# Side-chain swaps in a minibinder against a CBS domain-containing protein

This site on a CBS domain-containing protein posed a mixed chemical problem. Its helices presented aliphatic and aromatic side chains beside charged ones, with strands and loops adjoining them. A binder had to cover nonpolar surface while accommodating polar groups that are costly to strip of water.

Target sequence: MNIAFFLTPKEDVVCETLNSSMRQALERMEKYRYTAIPLIDNKGKYVGTLTEGDLLWKLKDTQEFNFKNTSKILLKEIPRHMNNKPVRINSNMEDLVSLAVNQNFVPVIDDNDVFIGIIKRSDIINYCYRELFDKNCNFTLNMR

The starting minibinder had 70 residues and met the target with two helices and the loop between them.

Starting sequence: MKLTKIEKKALRYSKKILKALEAVFDLAEKDPDQKLDDNQGETPKMEKKIKKALRYALKVIRLLLKVAAQ

The two are predicted to dock like this:
């Protein structure tokens, strides 16, 4: 099976650049209730995943707990502790699912490390349920 | 190893996948705060159930690859 079947293309993904502000990331995570978003560089390459935990620890390390200053902090200045590992668009299902066990989404890159989208864990789960449920129902009907 | 043993194991794991997935969707239906959406984040309870389903799915994939290599 081609993993591109599960692809949410880049244009439909909420992501940020390394030159975005911490405030912009906070506002997007609040608005969309995201706990993690992909980060890209100025050439469109995937560089990592930013989490709410990364933002929280940055605020804690900032002596003055002041949200006004978050517009002055760039995402490239924020240490990241967990970075989702990507797959290439031609990766197989074993590679994809092995990452999806521990990652709520799997970034997808091309041969030049350019970010082309994500695969959501929920899309894999929905597909597995539909396939197993439909086949189980058909098997039961055929055994009447 | 005979295909019958591998087929029985794959069926057993497939039934466990279905049971784990039913638990995921039951939780999402009964609790509106338990959404199945990667971008909104999963609660620890939902994440645990999803990980269980995916671990069984990975076991089935690996069994099928082993059979195909024979």
């Amino acid at each position: 099976m081609n993993i591109a079947f599960f692809l949410t293309p880049k244009e439909d993904v909420v992501c940020e650049t390394l030159n975005s502000s911490m405030r912009q990331a906070l506002e997007r995570m609040e608005k969309y209730r995201y706990t993690a978003i992909p980060l890209i560089d100025n050439k469109g390459k995937y560089v990592g995943t930013l989490t709410e935990g990364d933002l929280l620890w940055k605020l804690k390390d900032t002596q003055e707990f002041n949200f006004k200053n978050t517009s002055k902090i760039l995402l490239k200045e924020i240490p990241r502790h967990m970075n989702n590992k990507p797959v290439r668009i031609n990766s197989n299902m074993e590679d994809l699912v092995s990452l999806a066990v521990n990652q709520n989404f799997v970034p997808v890159i091309d041969d030049n490390d350019v970010f082309i989208g994500i695969i959501k864990r929920s899309d894999i789960i929905n597909y597995c349920y539909r396939e197993l449920f439909d086949k189980n129902c058909n098997f039961t009907l055929n055994m009447r | 190893m005979k295909l019958t043993k591998i087929e029985k194991k794959a069926l057993r794991y497939s039934k466990k996948i279905l049971k784990a997935l039913e638990a995921v969707f039951d939780l999402a239906e009964k609790d509106p705060d338990q959404k199945l959406d990667d971008n909104q984040g999963e609660t620890p309870k939902m994440e645990k159930k999803i990980k269980k389903a995916l671990r069984y799915a990975l076991k089935v994939i690996r069994l099928l690859l082993k059979v195909a290599a024979q």

Every structure and binding effect described here was a computational prediction, with nothing measured. Each variant was compared with the parent sequence, meaning the best design up to that point.

## Leu36Gly

Predicted affinity fell with Leu36Gly. In the binder's loop, Leu36 had rested against target Ser122, and the variant could not be placed reliably on the target. Glycine removes the side chain and frees the backbone, and either effect may have hurt.

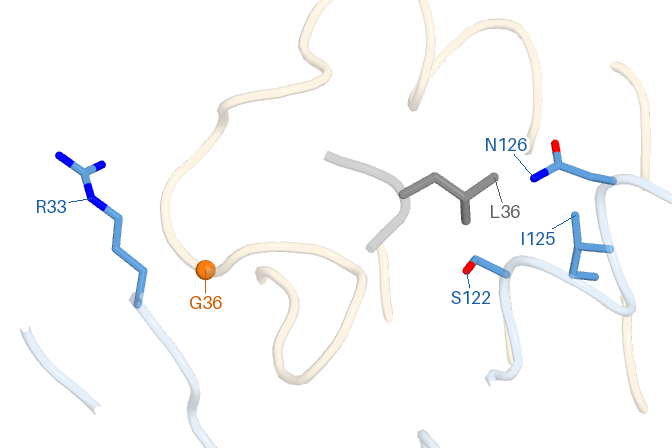
Leu36Gly laid onto the parent's pose, with the old side chain gray, the new residue orange, and target Arg33, Ser122, Ile125 and Asn126 blue. In every panel, a dashed line is a polar contact in that particular model; a bond that most other predictions lack is treated as absent in the text.

## Phe25Leu

Phe25Leu, in the binder's first helix, lowered predicted affinity. The ring had lain across target Ile125, Asn126 and Tyr129. Leucine's position was uncertain, but it probably covered less of this patch despite being hydrophobic too.

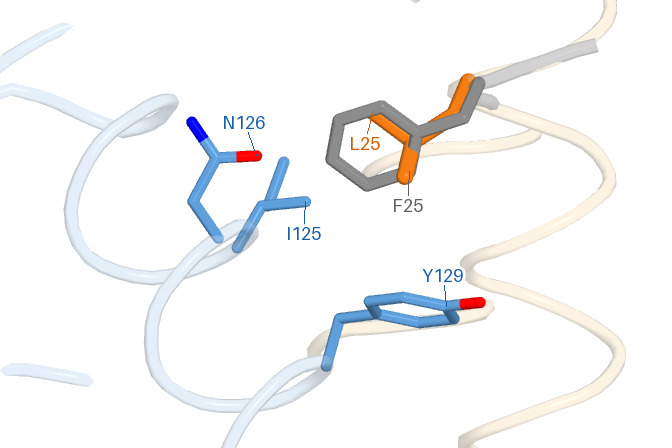
Phe25Leu beside target Ile125, Asn126 and Tyr129.

## Ile50Ala

With Ile50Ala, in the binder's second helix, predicted affinity fell. Isoleucine had packed against target Arg121 and Ile125. No dependable binding geometry emerged, though a methyl group was plausibly too short to reach them.

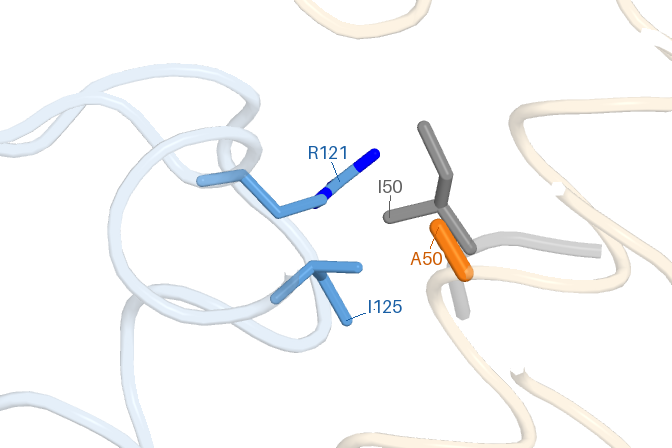
Ile50Ala with target Arg121 and Ile125.

## Arg62Lys

The swap Arg62Lys reduced predicted affinity. From the binder's second helix, Arg62 had lain against target Glu94 and formed a salt bridge with it. The variant's contacts were unresolved. Since lysine kept the charge, arginine's longer reach or broad guanidinium group may have mattered.

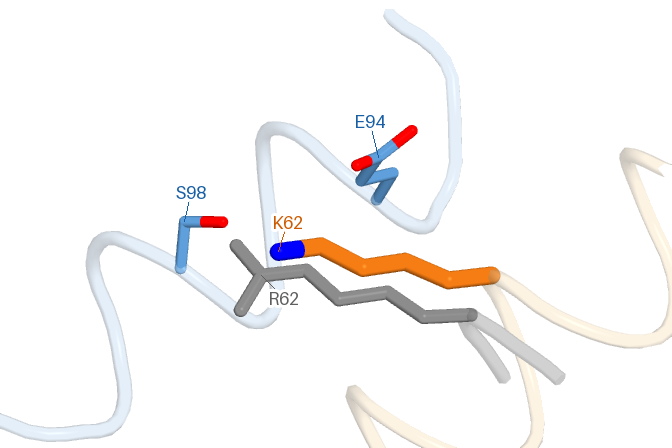
Arg62Lys near target Glu94 and Ser98.

## Leu54Gln

Predicted affinity fell sharply with Leu54Gln. Leu54, on the binder's second helix, had nestled among target Ala100, Val101, Arg121 and Ile125. The variant had no trustworthy placement, but these largely nonpolar surroundings would probably repay an amide poorly for the water it shed.

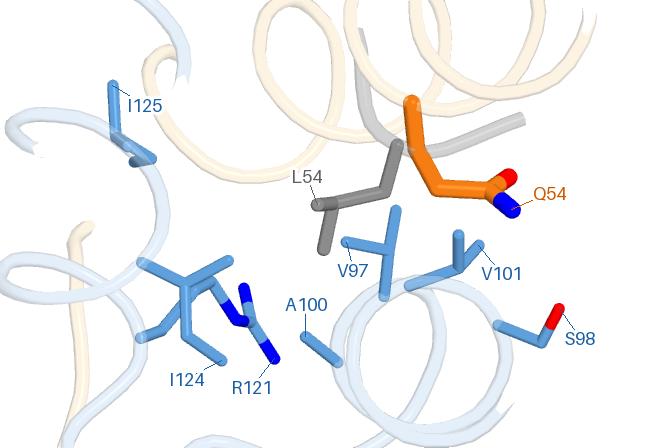
Leu54Gln among target Ala100, Val101, Arg121 and Ile125.

## Arg62Tyr

Arg62Tyr brought a fall in predicted affinity and left the binding geometry in doubt. Neutral tyrosine could not replace the salt bridge to target Glu94. Together with the lysine variant, this suggested that both charge and shape counted.

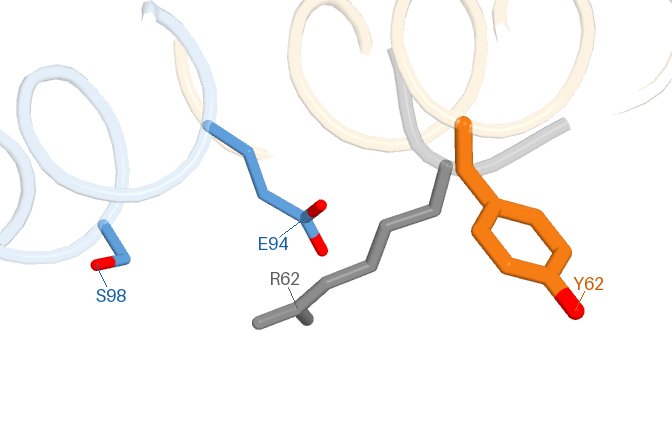
Arg62Tyr near target Glu94 and Ser98.

## Glu47Lys

The charge reversal Glu47Lys lowered predicted affinity. Glu47, in the binder's second helix, had formed a salt bridge with target Arg121. Lysine presumably turned attraction into repulsion, although the modelled complex was too uncertain to show it.

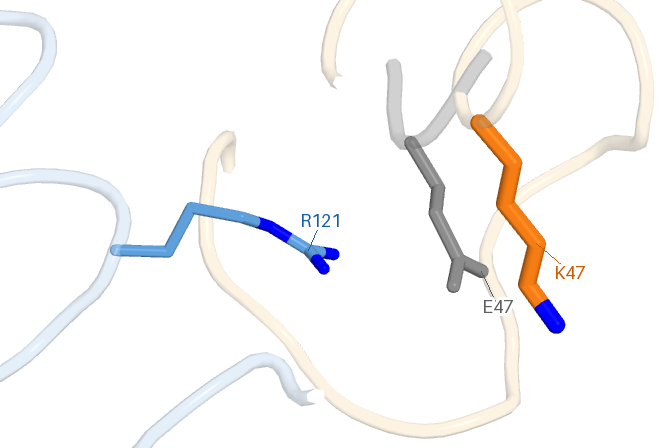
Glu47Lys with target Arg121.

## Leu36His

For Leu36His, predicted affinity fell. No reliable arrangement showed what replaced leucine's contact with target Ser122. Histidine retained bulk where glycine had not, so leucine's shape or nonpolar character seemed to matter.

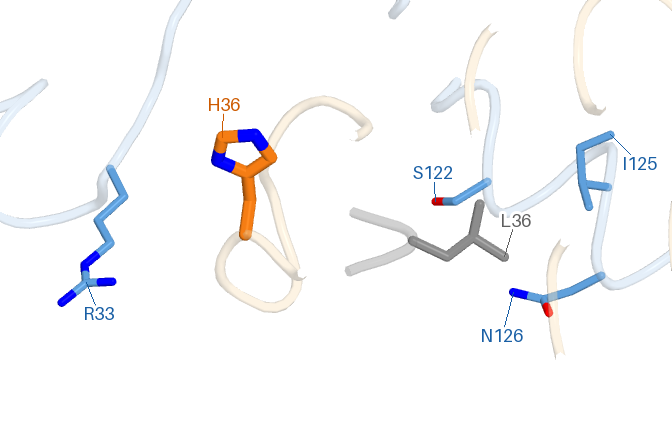
Leu36His laid onto the parent's pose, with target Arg33, Ser122, Ile125 and Asn126.

## Asp38Ala

Asp38Ala left predicted affinity about level. In the binder's loop, Asp38 had hydrogen-bonded to the backbone of target Arg121 and Ser122, used its own backbone to bond to target Asn104, and lain against these residues and Lys120. Alanine only grazed Asn104 and Ser122. The contacts did not explain why losing so much cost so little. The swap was not kept.

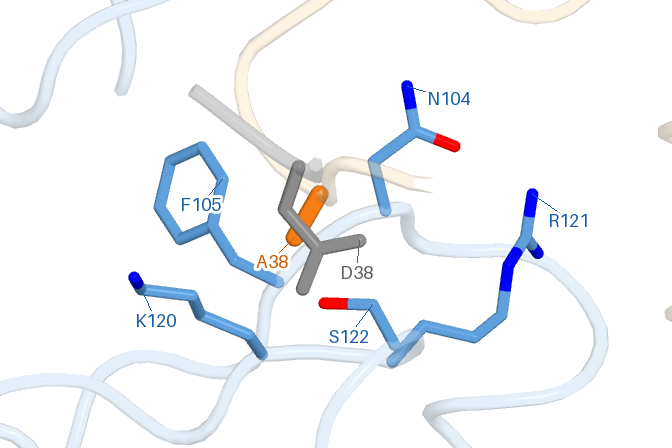
Asp38Ala among target Asn104, Lys120, Arg121 and Ser122.

## Leu36Pro

Predicted affinity dropped with Leu36Pro, and the binder's placement became unclear. Proline restricts the backbone, whereas glycine loosens it. Since both fared poorly, as did histidine, the simplest inference was that leucine's own fit against target Ser122 was valuable.

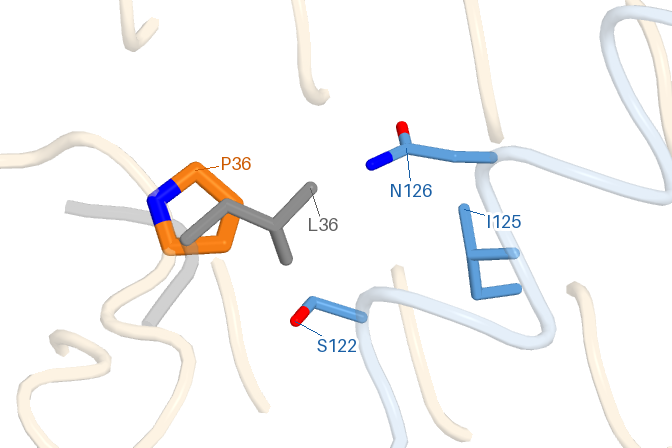
Leu36Pro beside target Ser122, Ile125 and Asn126.

## Phe25Glu

Phe25Glu made predicted affinity fall. A carboxylate replaced the ring that had covered target Ile125, Asn126 and Tyr129, and its contacts could not be assigned. Like leucine, glutamate lacked the broad aromatic face that this patch appeared to prefer.

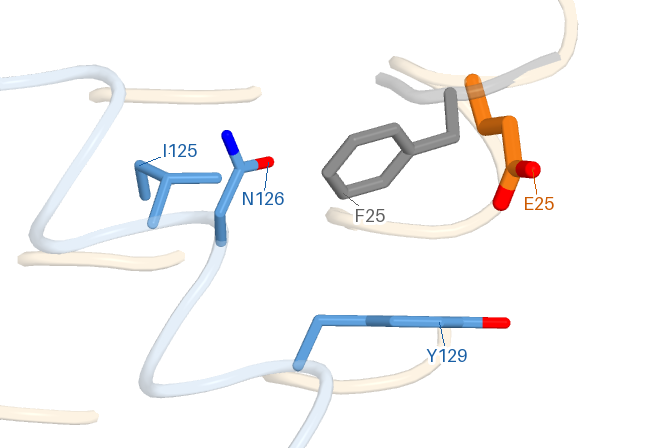
Phe25Glu beside target Ile125, Asn126 and Tyr129.

## Leu54Arg

A steep fall in predicted affinity followed Leu54Arg. No convincing complex was obtained, but arginine would have brought a long, charged side chain to leucine's place by target Ala100, Val101 and Ile125, near the like charge of Arg121. Neutral glutamine had also done very poorly, pointing to lost hydrophobic packing as the shared cause. The starting design remained the parent sequence.

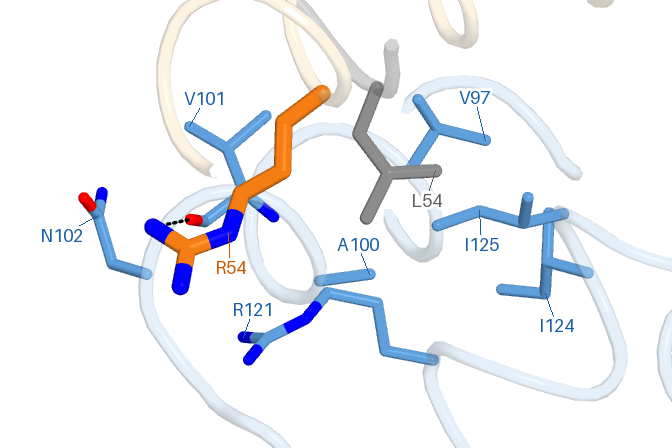
Leu54Arg among target Ala100, Val101, Arg121 and Ile125.

## Asn39Met

Predicted affinity rose sharply with Asn39Met. In the binder's loop, asparagine had leaned on target Tyr34 alone. Methionine kept that contact, reached target Phe105 and Ile118, and made a backbone-to-backbone hydrogen bond with target Thr35. Binder Gln40 also gained a hydrogen bond to the backbone of target Tyr32.

The flexible, nonpolar side chain probably anchored the loop against the target's strands, helping to align its hydrogen-bonding groups. This variant became the parent sequence.

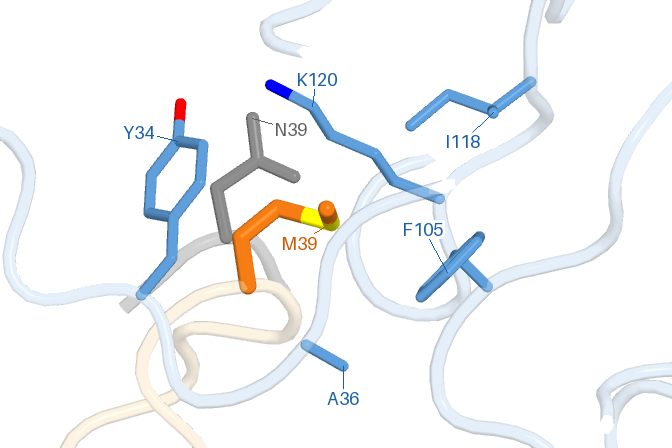
Asn39Met with target Tyr34, Phe105 and Ile118.

## Met39Asp

With Met39Asp, predicted affinity fell a long way. Aspartate merely brushed target Tyr32, Arg33 and Tyr34, giving up methionine's packing and the bond to Thr35. Binder Asp38 also lost its hold on target Asn104, and binder Leu18 its contact with target Tyr129. Like asparagine, aspartate seemed too short and polar for the surface at target Phe105 and Ile118. Met39 was retained.

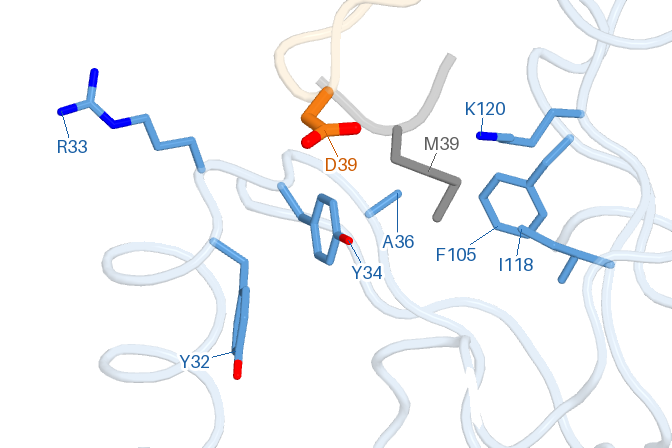
Met39Asp with target Tyr32, Arg33, Tyr34, Phe105 and Ile118.

## Ala57Val

Ala57Val raised predicted affinity. Alanine, in the binder's second helix, had made no lasting contact, whereas valine reached target Val97, Cys128 and Phe139. Elsewhere, binder Ile17 picked up target Phe139, and binder Leu64 met target Thr140 and Arg144. The added methyl groups likely filled a nonpolar gap. Val57 joined Met39 in the parent sequence.

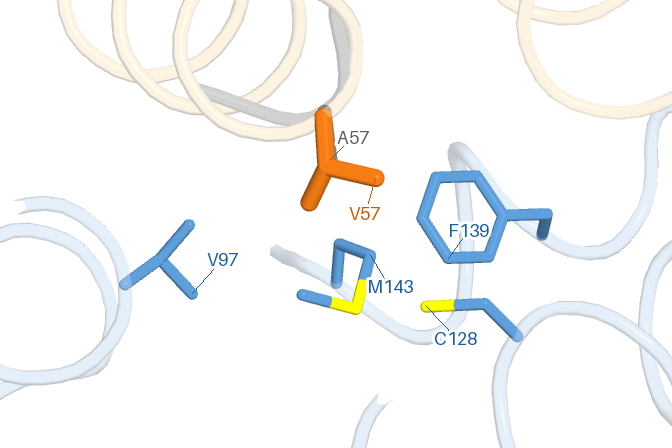
Ala57Val among target Val97, Cys128, Phe139 and Met143.

## Ile17Ala

Predicted affinity rose with Ile17Ala, in the binder's first helix. Isoleucine had pressed against target Leu132 and Phe139, while alanine scarcely reached Leu132. Binder Met39 gained contact with target Pro38, but binder Leu21 lost its packing against target Ile125, as did binder Asp38 against target Asn104 and Arg121.

These contacts did not readily explain the gain. Alanine may have relieved crowding or favored the helix more than a beta-branched residue did. Ala17 was carried forward.

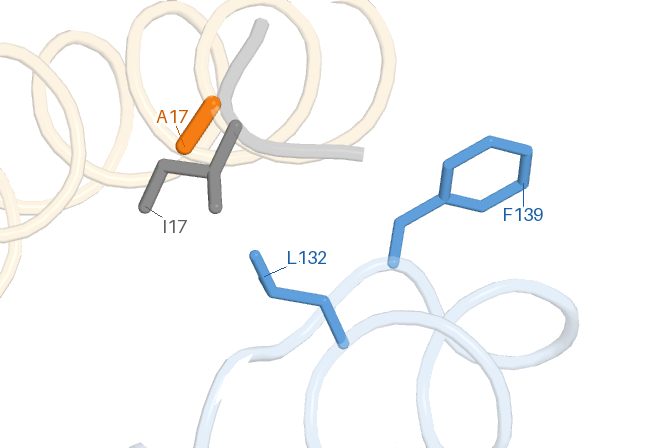
Ile17Ala beside target Leu132 and Phe139.

## Leu11Phe

Predicted affinity was essentially unchanged by Leu11Phe. From the binder's first helix, either side chain lay against target Phe139, so the ring apparently added little to what leucine supplied. The parent sequence kept Leu11.

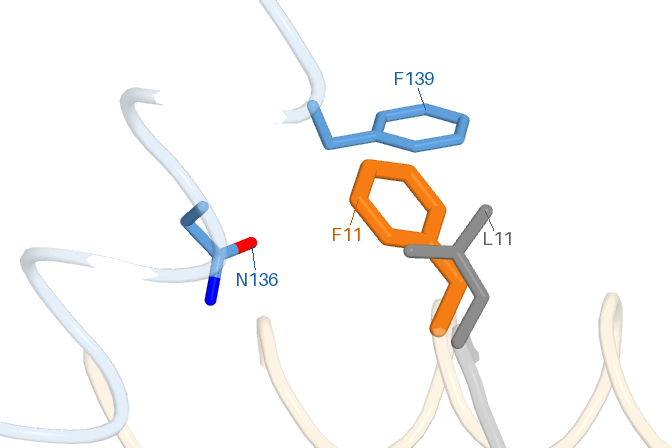
Leu11Phe near target Asn136 and Phe139.

## Leu21Tyr

Leu21Tyr lowered predicted affinity. Leucine, in the binder's first helix, had contacted target Cys128 and Tyr129. Tyrosine kept both, added target Ile125 and Leu132, and hydrogen-bonded to the Ile125 backbone. However, binder Glu22 lost target Tyr129, and binder Phe25 lost target Ile125 and Asn126. The larger side chain seemed to win its contacts at its neighbors' expense, and the swap was dropped.

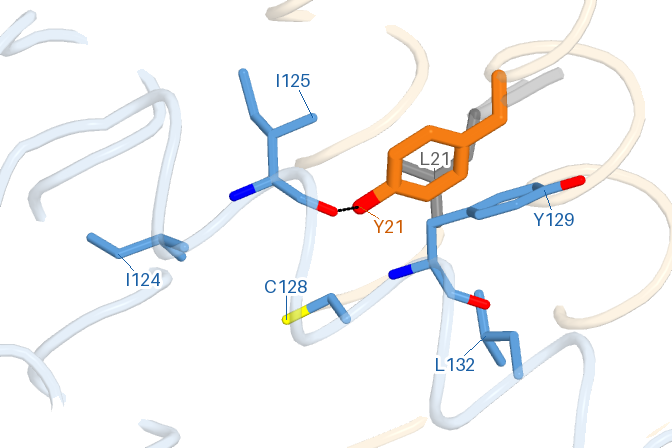
Leu21Tyr among target Ile125, Cys128, Tyr129 and Leu132.

## Ile17Ala+Asn39Met+Ala57Val

The best design overall carried Ile17Ala+Asn39Met+Ala57Val. Its predicted affinity was far above that of the start, and its interface was modelled with confidence.

Final sequence: MKLTKIEKKALRYSKKALKALEAVFDLAEKDPDQKLDDMQGETPKMEKKIKKALRYVLKVIRLLLKVAAQ

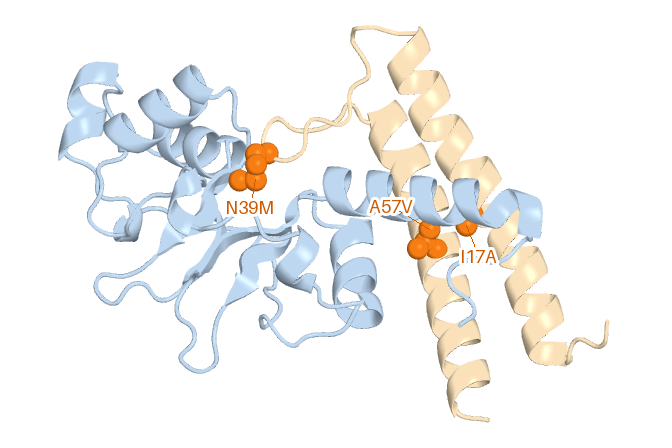
The whole final complex, with the target pale blue, the binder pale orange, and the side chains that differ from the start as orange spheres.

## What the target wanted from a binder

The predictions favored closely fitted nonpolar side chains against the target's helices, especially leucine at binder position 54. Around it they preferred isoleucine at 50, valine at 57, phenylalanine at 25 and leucine at 36. In the binder's loop, they strongly favored methionine at 39, long and nonpolar enough to reach target Phe105 and Ile118. They also supported complementary charges, pairing binder Glu47 with target Arg121 and binder Arg62 with target Glu94.

The predictions argued against polar or charged residues at binder position 54, short polar ones at 39, a positive charge at 47, and trimming the side chains at 25, 36 or 50. Extra bulk was no general remedy: along the binder's first helix, they preferred alanine to isoleucine at 17 and leucine to tyrosine at 21, and showed no clear benefit from a ring at 11.